# Shaping an antibody against a helix-turn-helix protein

The target is a helix-turn-helix family protein from Bacillaceae: MISKRLSELRKKKKWPLQYIADQLNIAKSTYAGYESGYRQPSLEAVKELAQLFETSTDYLLGAADSPEKPDFHTIELTETAMLAHICFTIDGKPLTADDLNQMIAFIRVKREMDSTQPHHQ

The starting antibody Fv, numbered sequentially along its heavy (H:) and light (L:) chains, is: VH: QVQLVQSGAEVKKPGASVKVSCKAFGYTFTDYVIHWVRQAPGQGLEWVGWIEAEEGGTKYAQKFQGRVTMTRDTSISTAYMELSRLRSDDTAVYYCARVDLDDEYNYFDVWGQGTMVTVSS VL: DIQMTQSPSSVSASVGDRVTIACRASQDNGADANWYQQRPGKAPQLLIYATDKLQSGVPSRFSGSGSGTDFTLTINSLQPEDFATYYCQQYYDARFTFGGGTKLEIK

Here is the predicted structure of the unmutated complex.
Amino acid sequence: MISKRLSELRKKKKWPLQYIADQLNIAKSTYAGYESGYRQPSLEAVKELAQLFETSTDYLLGAADSPEKPDFHTIELTETAMLAHICFTIDGKPLTADDLNQMIAFIRVKREMDSTQPHHQ
Amino acid sequence: QVQLVQSGAEVKKPGASVKVSCKAFGYTFTDYVIHWVRQAPGQGLEWVGWIEAEEGGTKYAQKFQGRVTMTRDTSISTAYMELSRLRSDDTAVYYCARVDLDDEYNYFDVWGQGTMVTVSS
Amino acid sequence: DIQMTQSPSSVSASVGDRVTIACRASQDNGADANWYQQRPGKAPQLLIYATDKLQSGVPSRFSGSGSGTDFTLTINSLQPEDFATYYCQQYYDARFTFGGGTKLEIK
């Protein structure tokens, strides 16, 4: 699992084996062995490889299916399935689903009011 | 020159074990992985497994798991394959072959001459 | 596990002919294919590695190509010494797999 994921990540970056070996301060043969499955990386090496490839340790170890780290750059509050495992807080206190629905409703009303206001009024 | 030299032919009875040796010459033994491949009379090639010479890690084809043991002695640049609980369908020529640990293409560039193992009552 | 299917299983051809041997992987894992020649009574020898790279000392009449699941070995202008059995091989997930072989007989 980890060997083929490392190989795929390196080839996507078009990096030579030597480059990765240098970054980890290990022999080229040691890193090549990781990709071929002849050698197993230590937990520290897995961590360093995840950082180098900008991916998660979960992906490298087969616990995640996507090489990309979660990106919370944009969260759509109306997608309840995506939010099922997220707890929002205000002042350290969790929001209820009803709290969140009221916030959404408030913003929707505000947007409607803004769209019906002329700039000169 | 670079070569792999294997031990001589063996005749065994069903239920016995056999240990085949593969001695490396002309290269740094610990830079390579030794694979074992067998060929029954009139049949194709069948991968048995590998041993990585420096650290001693192994992997076996599922068909042989539990019956094959691969070892090596780096002081004499020699790899071994031991197959136990022999059956008549284990009759084959057994080859060792090397893979460069540094090379990402995983091909067998040098092969031993082969060791005939005959299992008959 | 990946399975490699080689075709044809045997072929008879004359000196000077062009011969093509096919090898198909059961799934596309992004892997290259390697090719070996085995003369009667001898160990296999590497011909082509990484799908299309010729091993040192191998005549230029041999070539390899392919991608995905489909790989080929081509012999241009067949010579008497090319009488042998040919095997493709793939590596995937720390495991090695050979095709069933193609026996080339010279008429």
């Amino acid at each position: 699992m980890i060997s083929k994921r490392l190989s795929e990540l390196r080839k996507k970056k078009k990096w030579p084996l030597q480059y990765i070996a240098d970054q980890l301060n290990i022999a080229k043969s040691t890193y090549a062995g990781y990709e071929s499955g002849y050698r197993q990386p230590s937990l520290e090496a897995v961590k360093e490889l995840a950082q180098l490839f900008e991916t998660s340790t979960d992906y490298l170890l087969g616990a995640a299916d996507s090489p990309e780290k979660p990106d919370f750059h944009t969260i759509e509050l109306t997608e309840t399935a995506m939010l099922a495992h997220i707890c929002f807080t205000i002042d350290g206190k969790p929001l209820t689903a009803d709290d969140l629905n009221q916030m959404i409703a408030f913003i929707r009303v505000k947007r409607e009011m803004d769209s019906t206001q002329p700039h000169h009024q | 020159q670079v070569q792999l030299v294997q031990s001589g032919a063996e005749v065994k009875k069903p239920g016995a074990s056999v240990k085949v040796s593969c001695k490396a010459f002309g290269y740094t033994f610990t830079d390579y992985v030794i694979h074992w491949v067998r060929q029954a009379p009139g049949q194709g090639l069948e991968w048995v497994g590998w041993i990585e010479a420096e650290e001693g890690g192994t992997k076996y084809a599922q068909k042989f798991q539990g019956r094959v043991t691969m070892t090596r002695d780096t002081s004499i640049s020699t790899a071994y394959m031991e197959l136990s609980r022999l059956r008549s369908d284990d009759t084959a020529v057994y080859y060792c072959a090397r893979v460069d640990l540094d090379d990402e293409y995983n091909y067998f560039d040098v092969w031993g001459q082969g060791t005939m193992v005959t299992v008959s009552s | 596990d990946i399975q490699m299917t080689q075709s044809p299983s045997s072929v008879s051809a004359s000196v000077g002919d062009r011969v093509t041997i096919a090898c198909r992987a059961s799934q596309d894992n992004g892997a290259d294919a390697n090719w070996y020649q085995q003369r009667p009574g001898k160990a296999p020898q590497l011909l082509i590695y990484a799908t299309d790279k010729l091993q040192s000392g191998v005549p230029s009449r041999f070539s390899g190509s392919g991608s995905g699941t489909d790989f080929t070995l081509t012999i241009n202008s067949l010579q008497p010494e090319d009488f042998a059995t040919y095997y493709c091989q793939q590596y995937y997930d720390a495991r090695f797999t050979f095709g069933g072989g193609t026996k080339l007989e010279i008429k």

All structures and outcomes here are computed predictions, untested by experiment.

## Around target residues Y38 and R39

Round 1 pairs H:E52→S with L:Y92→V. The glutamate, in CDR-H2, forms a salt bridge with the target's R39, and the tyrosine, in CDR-L3, rests against K4 (target residues carry no prefix). Predicted affinity decreases, so the starting design remains the running best. No reliable pose emerges, and either change could be responsible.

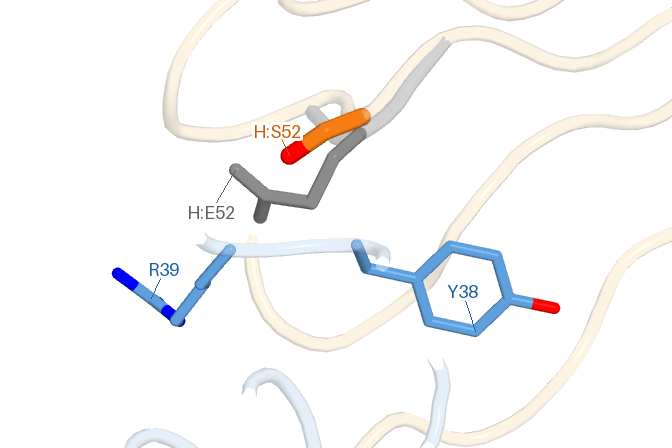
H:E52→S beside Y38 and R39, with the old side chain gray, the new one orange and target residues blue. The close-ups each come from a single predicted structure, whose polar contacts are dashed; the description keeps to bonds found in a majority of the models.

Round 2 tries H:V33→F in CDR-H1, where valine sits against Y38 in a target loop. Computed binding goes down sharply. The antibody cannot be placed with confidence, but a phenyl ring may be too large for the space beside Y38.

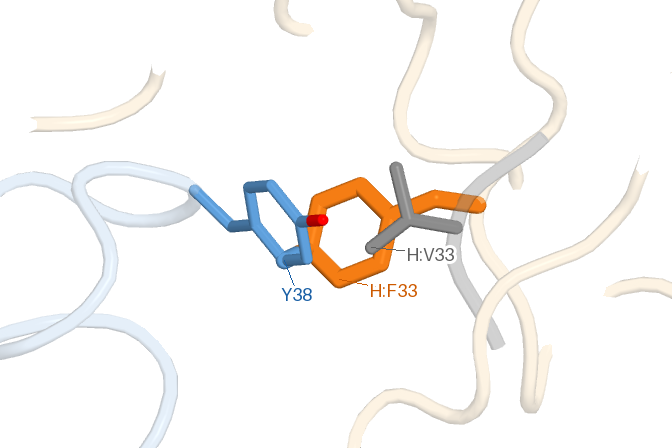
H:V33→F next to target Y38.

Round 3 replaces the same Y38 contact through H:V33→L. This too is predicted to destabilize the complex greatly, again leaving the pose uncertain. Both replacements are hydrophobic and larger than valine, which suggests that size and shape limit this position.

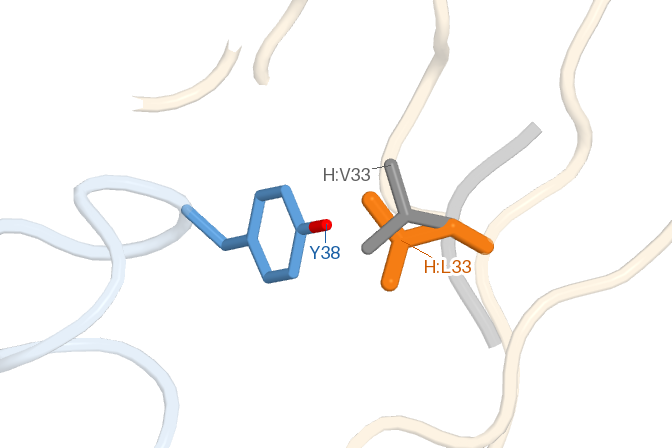
H:V33→L next to target Y38.

## The light chain at S36 and G37

Round 4 combines H:F108→A, at a CDR-H3 position without lasting target contact, and L:Y91→M, where tyrosine lies against S36 and hydrogen bonds to its backbone. Predicted affinity increases, and both changes enter the running best.

Methionine gives up the hydrogen bond but touches both S36 and Y38, while alanine makes no consistent contact. H:N106 switches its hydrogen bond from Y38 to S36, and H:W50 leaves G37. Flexible methionine may fit well against the Y38 ring, though the two changes cannot be credited separately.

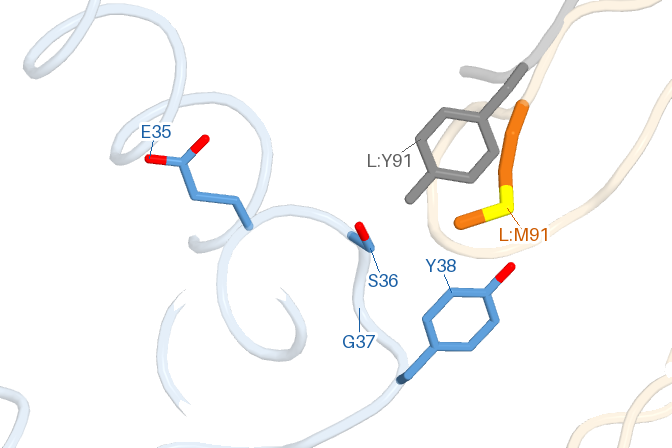
L:Y91→M with target E35, S36, G37 and Y38.

Round 5 makes L:G30→F in CDR-L1 and L:A94→K in CDR-L3. The glycine only grazes K11, and the alanine meets G37. The pair is inferior by the score and is dropped. Phenylalanine reaches E8 and its backbone hydrogen bonds to K11, while lysine stays against G37. H:W50 regains G37, but H:V99 loses Y38, a loss that may outweigh the additions.

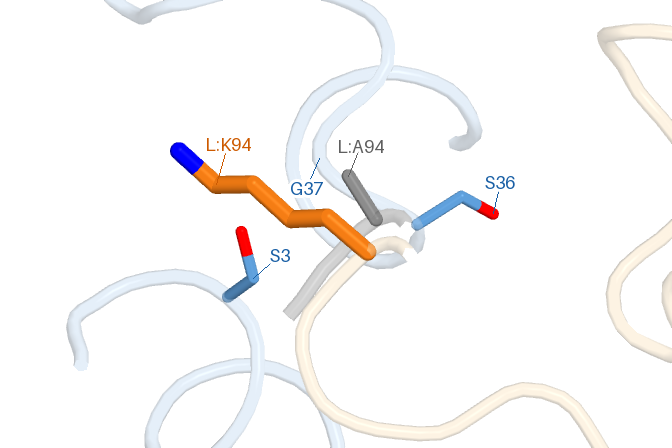
L:A94→K near target S3, S36 and G37.

## CDR-H2 and its neighbors

Round 6 joins H:E55→K to L:F96→R. The glutamate lies along R39 in a salt bridge, and the CDR-L3 phenylalanine brushes Y38. Computed binding goes down. Lysine still touches R39 without the bridge, arginine remains marginal at Y38, and H:N106 loses its bond to S36. A positive charge facing R39 is a plausible cost, though the arginine may contribute.

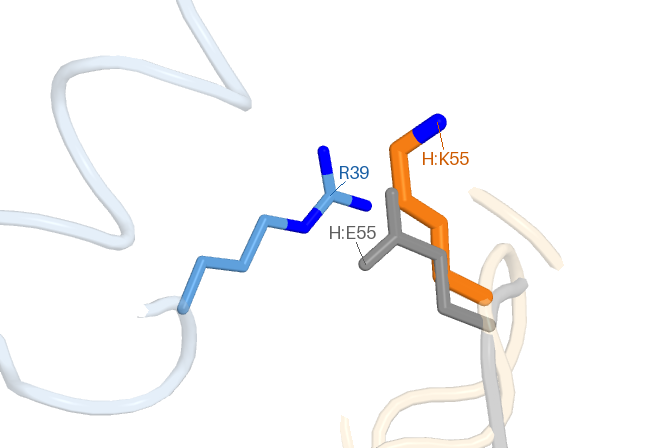
H:E55→K beside target R39.

In round 7, H:E55→D shortens that same partner of R39 while keeping its charge. Predicted affinity decreases, so glutamate stays. Aspartate hardly reaches R39, and the H:N106 bond to S36 and the H:D102 contact with K28 disappear, although L:A94 gains contacts with S36 and Y38. This position seems to need length as well as negative charge.

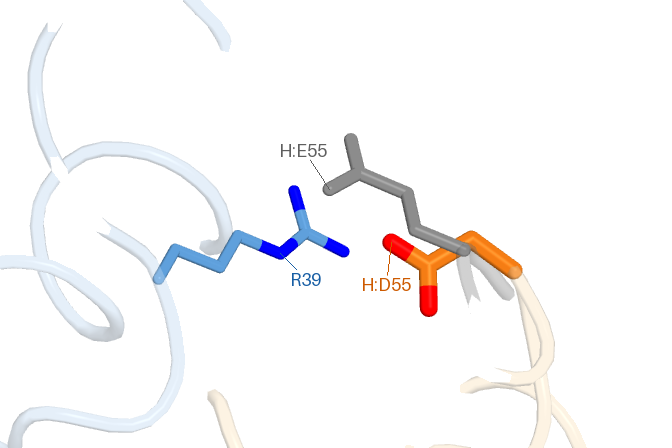
H:E55→D beside target R39.

Round 8 brings H:W50→K in CDR-H2 and H:D102→Y in CDR-H3. The tryptophan presses against Y38, while the aspartate touches K28 and S29 and hydrogen bonds to the S29 backbone. Together they are predicted to destabilize the complex, and neither is kept.

Tyrosine spreads across L17, K28, S29 and A32 without that bond, and lysine finds no stable partner. H:E54 loses its salt bridge to R39, and H:E104 trades R10 for K11. Removing the aromatic surface beside Y38 could mask any benefit from the tyrosine.

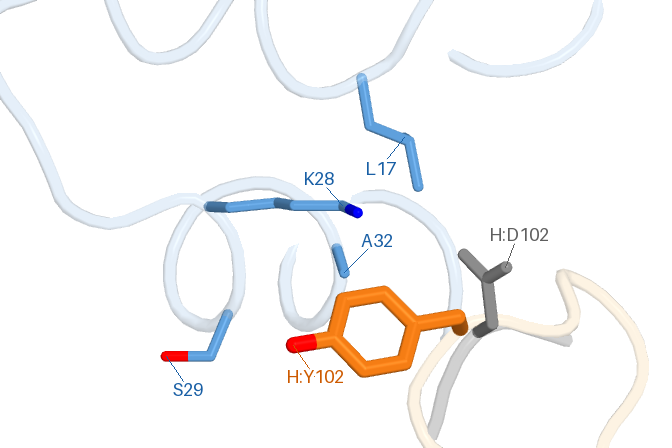
H:D102→Y with target L17, K28, S29 and A32, the old binder overlaid on the new pose.

## From K4 and R10 to G37

Round 9 tests L:N29→D, at a CDR-L1 position in faint contact with K4. Computed binding is essentially unchanged, and the running best keeps asparagine. Aspartate also only skims K4, probably too loosely for the opposite charges to matter.

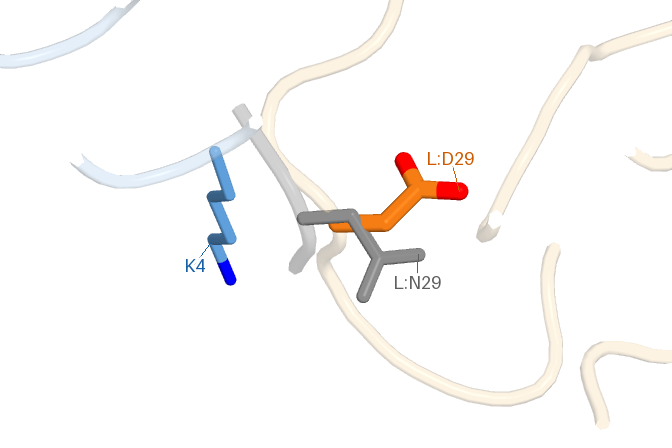
L:N29→D near target K4.

Round 10 couples H:E104→D with the reversion L:M91→Y. The CDR-H3 glutamate bridges to R10 while sitting near the like-charged E35, and the methionine touches S36 and Y38. By the score, the result is inferior to the running best.

Aspartate keeps both charged neighbors. Tyrosine touches S36 and Y38 and recovers its backbone hydrogen bond, while H:N106 returns to Y38 and L:A94 loses G37. The contacts offer no clear explanation, and neither change is isolated.

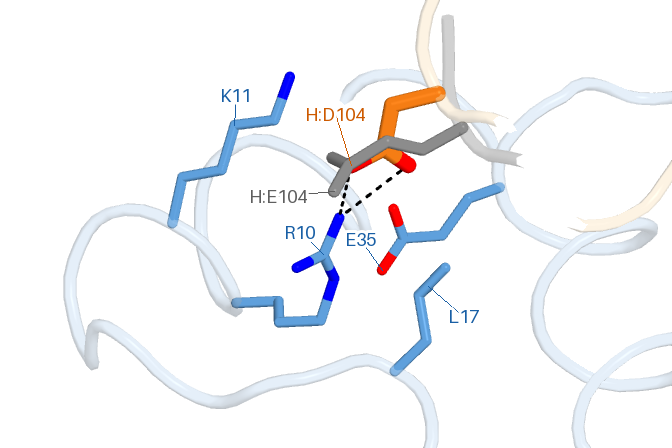
H:E104→D among target R10, K11, L17 and E35.

Round 11 introduces L:A94→Q where alanine meets G37. Predicted affinity decreases, and alanine stays. Glutamine still touches G37 and H:N106 gains a bond to Y38, but L:M91 loses S36. Together with the lysine in round 5, this suggests that long side chains here disturb nearby packing.

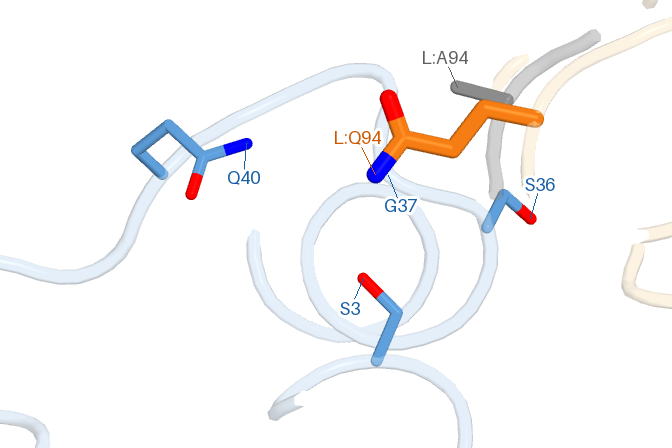
L:A94→Q with target S3, S36, G37 and Q40.

## The S29 helix and the surrounding rim

Round 12 makes H:D102→N, neutralizing the residue that touches K28 and S29 and bonds to the S29 backbone. The change is predicted to stabilize the complex and joins the running best.

Asparagine keeps the S29 interactions but leaves K28. Elsewhere, the L:N29 backbone bonds to K4, H:N106 releases S36, and H:E104 is no longer close to E35. Less negative charge on this acidic loop may ease repulsion from the target.

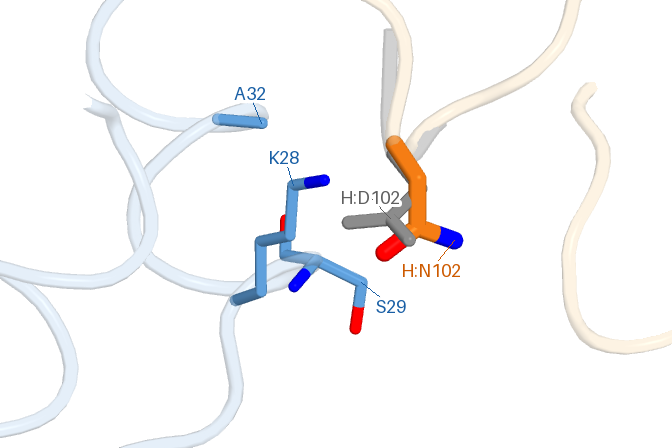
H:D102→N beside target K28, S29 and A32.

Round 13 applies the same substitution in CDR-L3, L:D93→N, where aspartate has no persistent target partner. Predicted affinity holds about level, and the change is not carried forward. Asparagine just brushes M1, so the position is probably too peripheral to matter much.

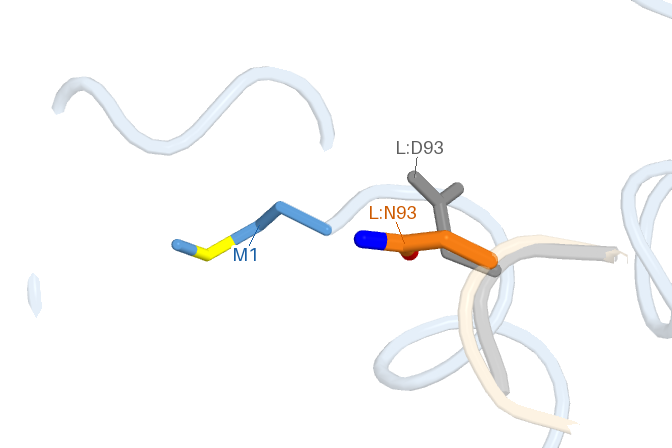
L:D93→N near target M1.

Round 14 combines H:E52→D, at a salt bridge to R39, with H:N102→A, where asparagine touches S29 and bonds to its backbone. Computed binding goes up, and both changes are kept.

Aspartate preserves the bridge, alanine rests against K28 and S29 without the hydrogen bond, and H:L101 gains contact with R39. Shorter side chains may allow a closer fit, though their separate contributions are unknown.

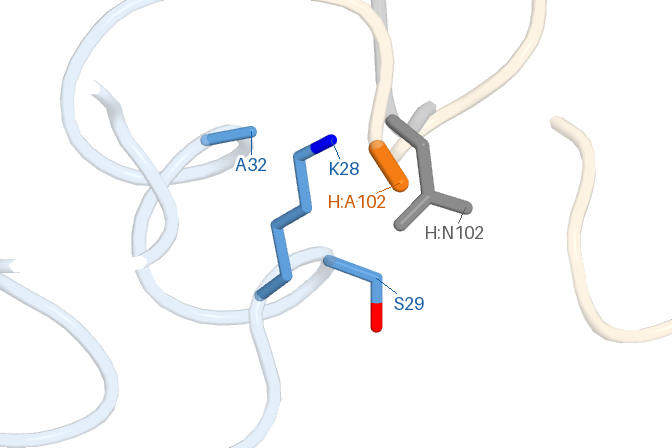
H:N102→A beside target K28, S29 and A32.

## The whole interface

The best design overall comes from round 14 and carries H:E52→D, H:D102→A, H:F108→A and L:Y91→M. It is far superior to the start by the score, and its interface is predicted with confidence.

Its sequence is: VH: QVQLVQSGAEVKKPGASVKVSCKAFGYTFTDYVIHWVRQAPGQGLEWVGWIDAEEGGTKYAQKFQGRVTMTRDTSISTAYMELSRLRSDDTAVYYCARVDLADEYNYADVWGQGTMVTVSS VL: DIQMTQSPSSVSASVGDRVTIACRASQDNGADANWYQQRPGKAPQLLIYATDKLQSGVPSRFSGSGSGTDFTLTINSLQPEDFATYYCQQMYDARFTFGGGTKLEIK

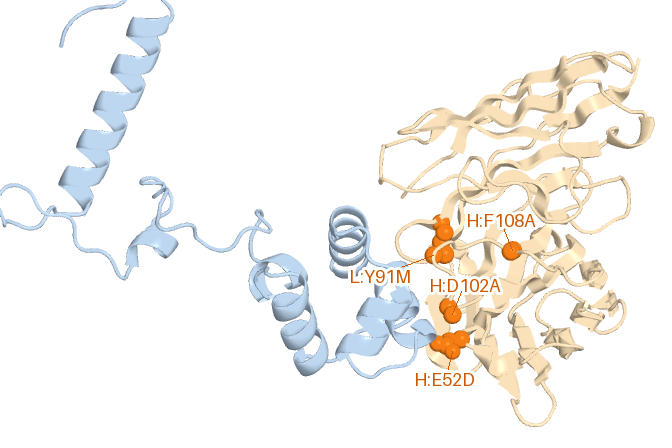
The final complex, with the target pale blue, the binder pale orange and side chains that differ from the start as orange spheres.

The predictions favor a binder built around the target loop at Y38 and R39. Y38 is surrounded by the nonpolar side chains of H:V33, H:W50, H:V99, H:L101 and L:M91, with H:H35 adding a hydrogen bond. R39 is met by the acids H:D52, H:E54 and H:E55. Their lengths depend on position: aspartate reaches from H:52, while H:55 does better with glutamate.

Around that core, the favored design pairs H:E104 with R10 and keeps a small alanine at L:94 against G37. At H:102, facing S29, the predictions prefer a compact, neutral side chain, and a hydrogen bond appears optional.

They argue against enlarging H:V33 or L:A94 and against shortening H:E55. With less certainty, since those changes come in pairs, they also discourage removing the acids around R39 or the tryptophan beside Y38.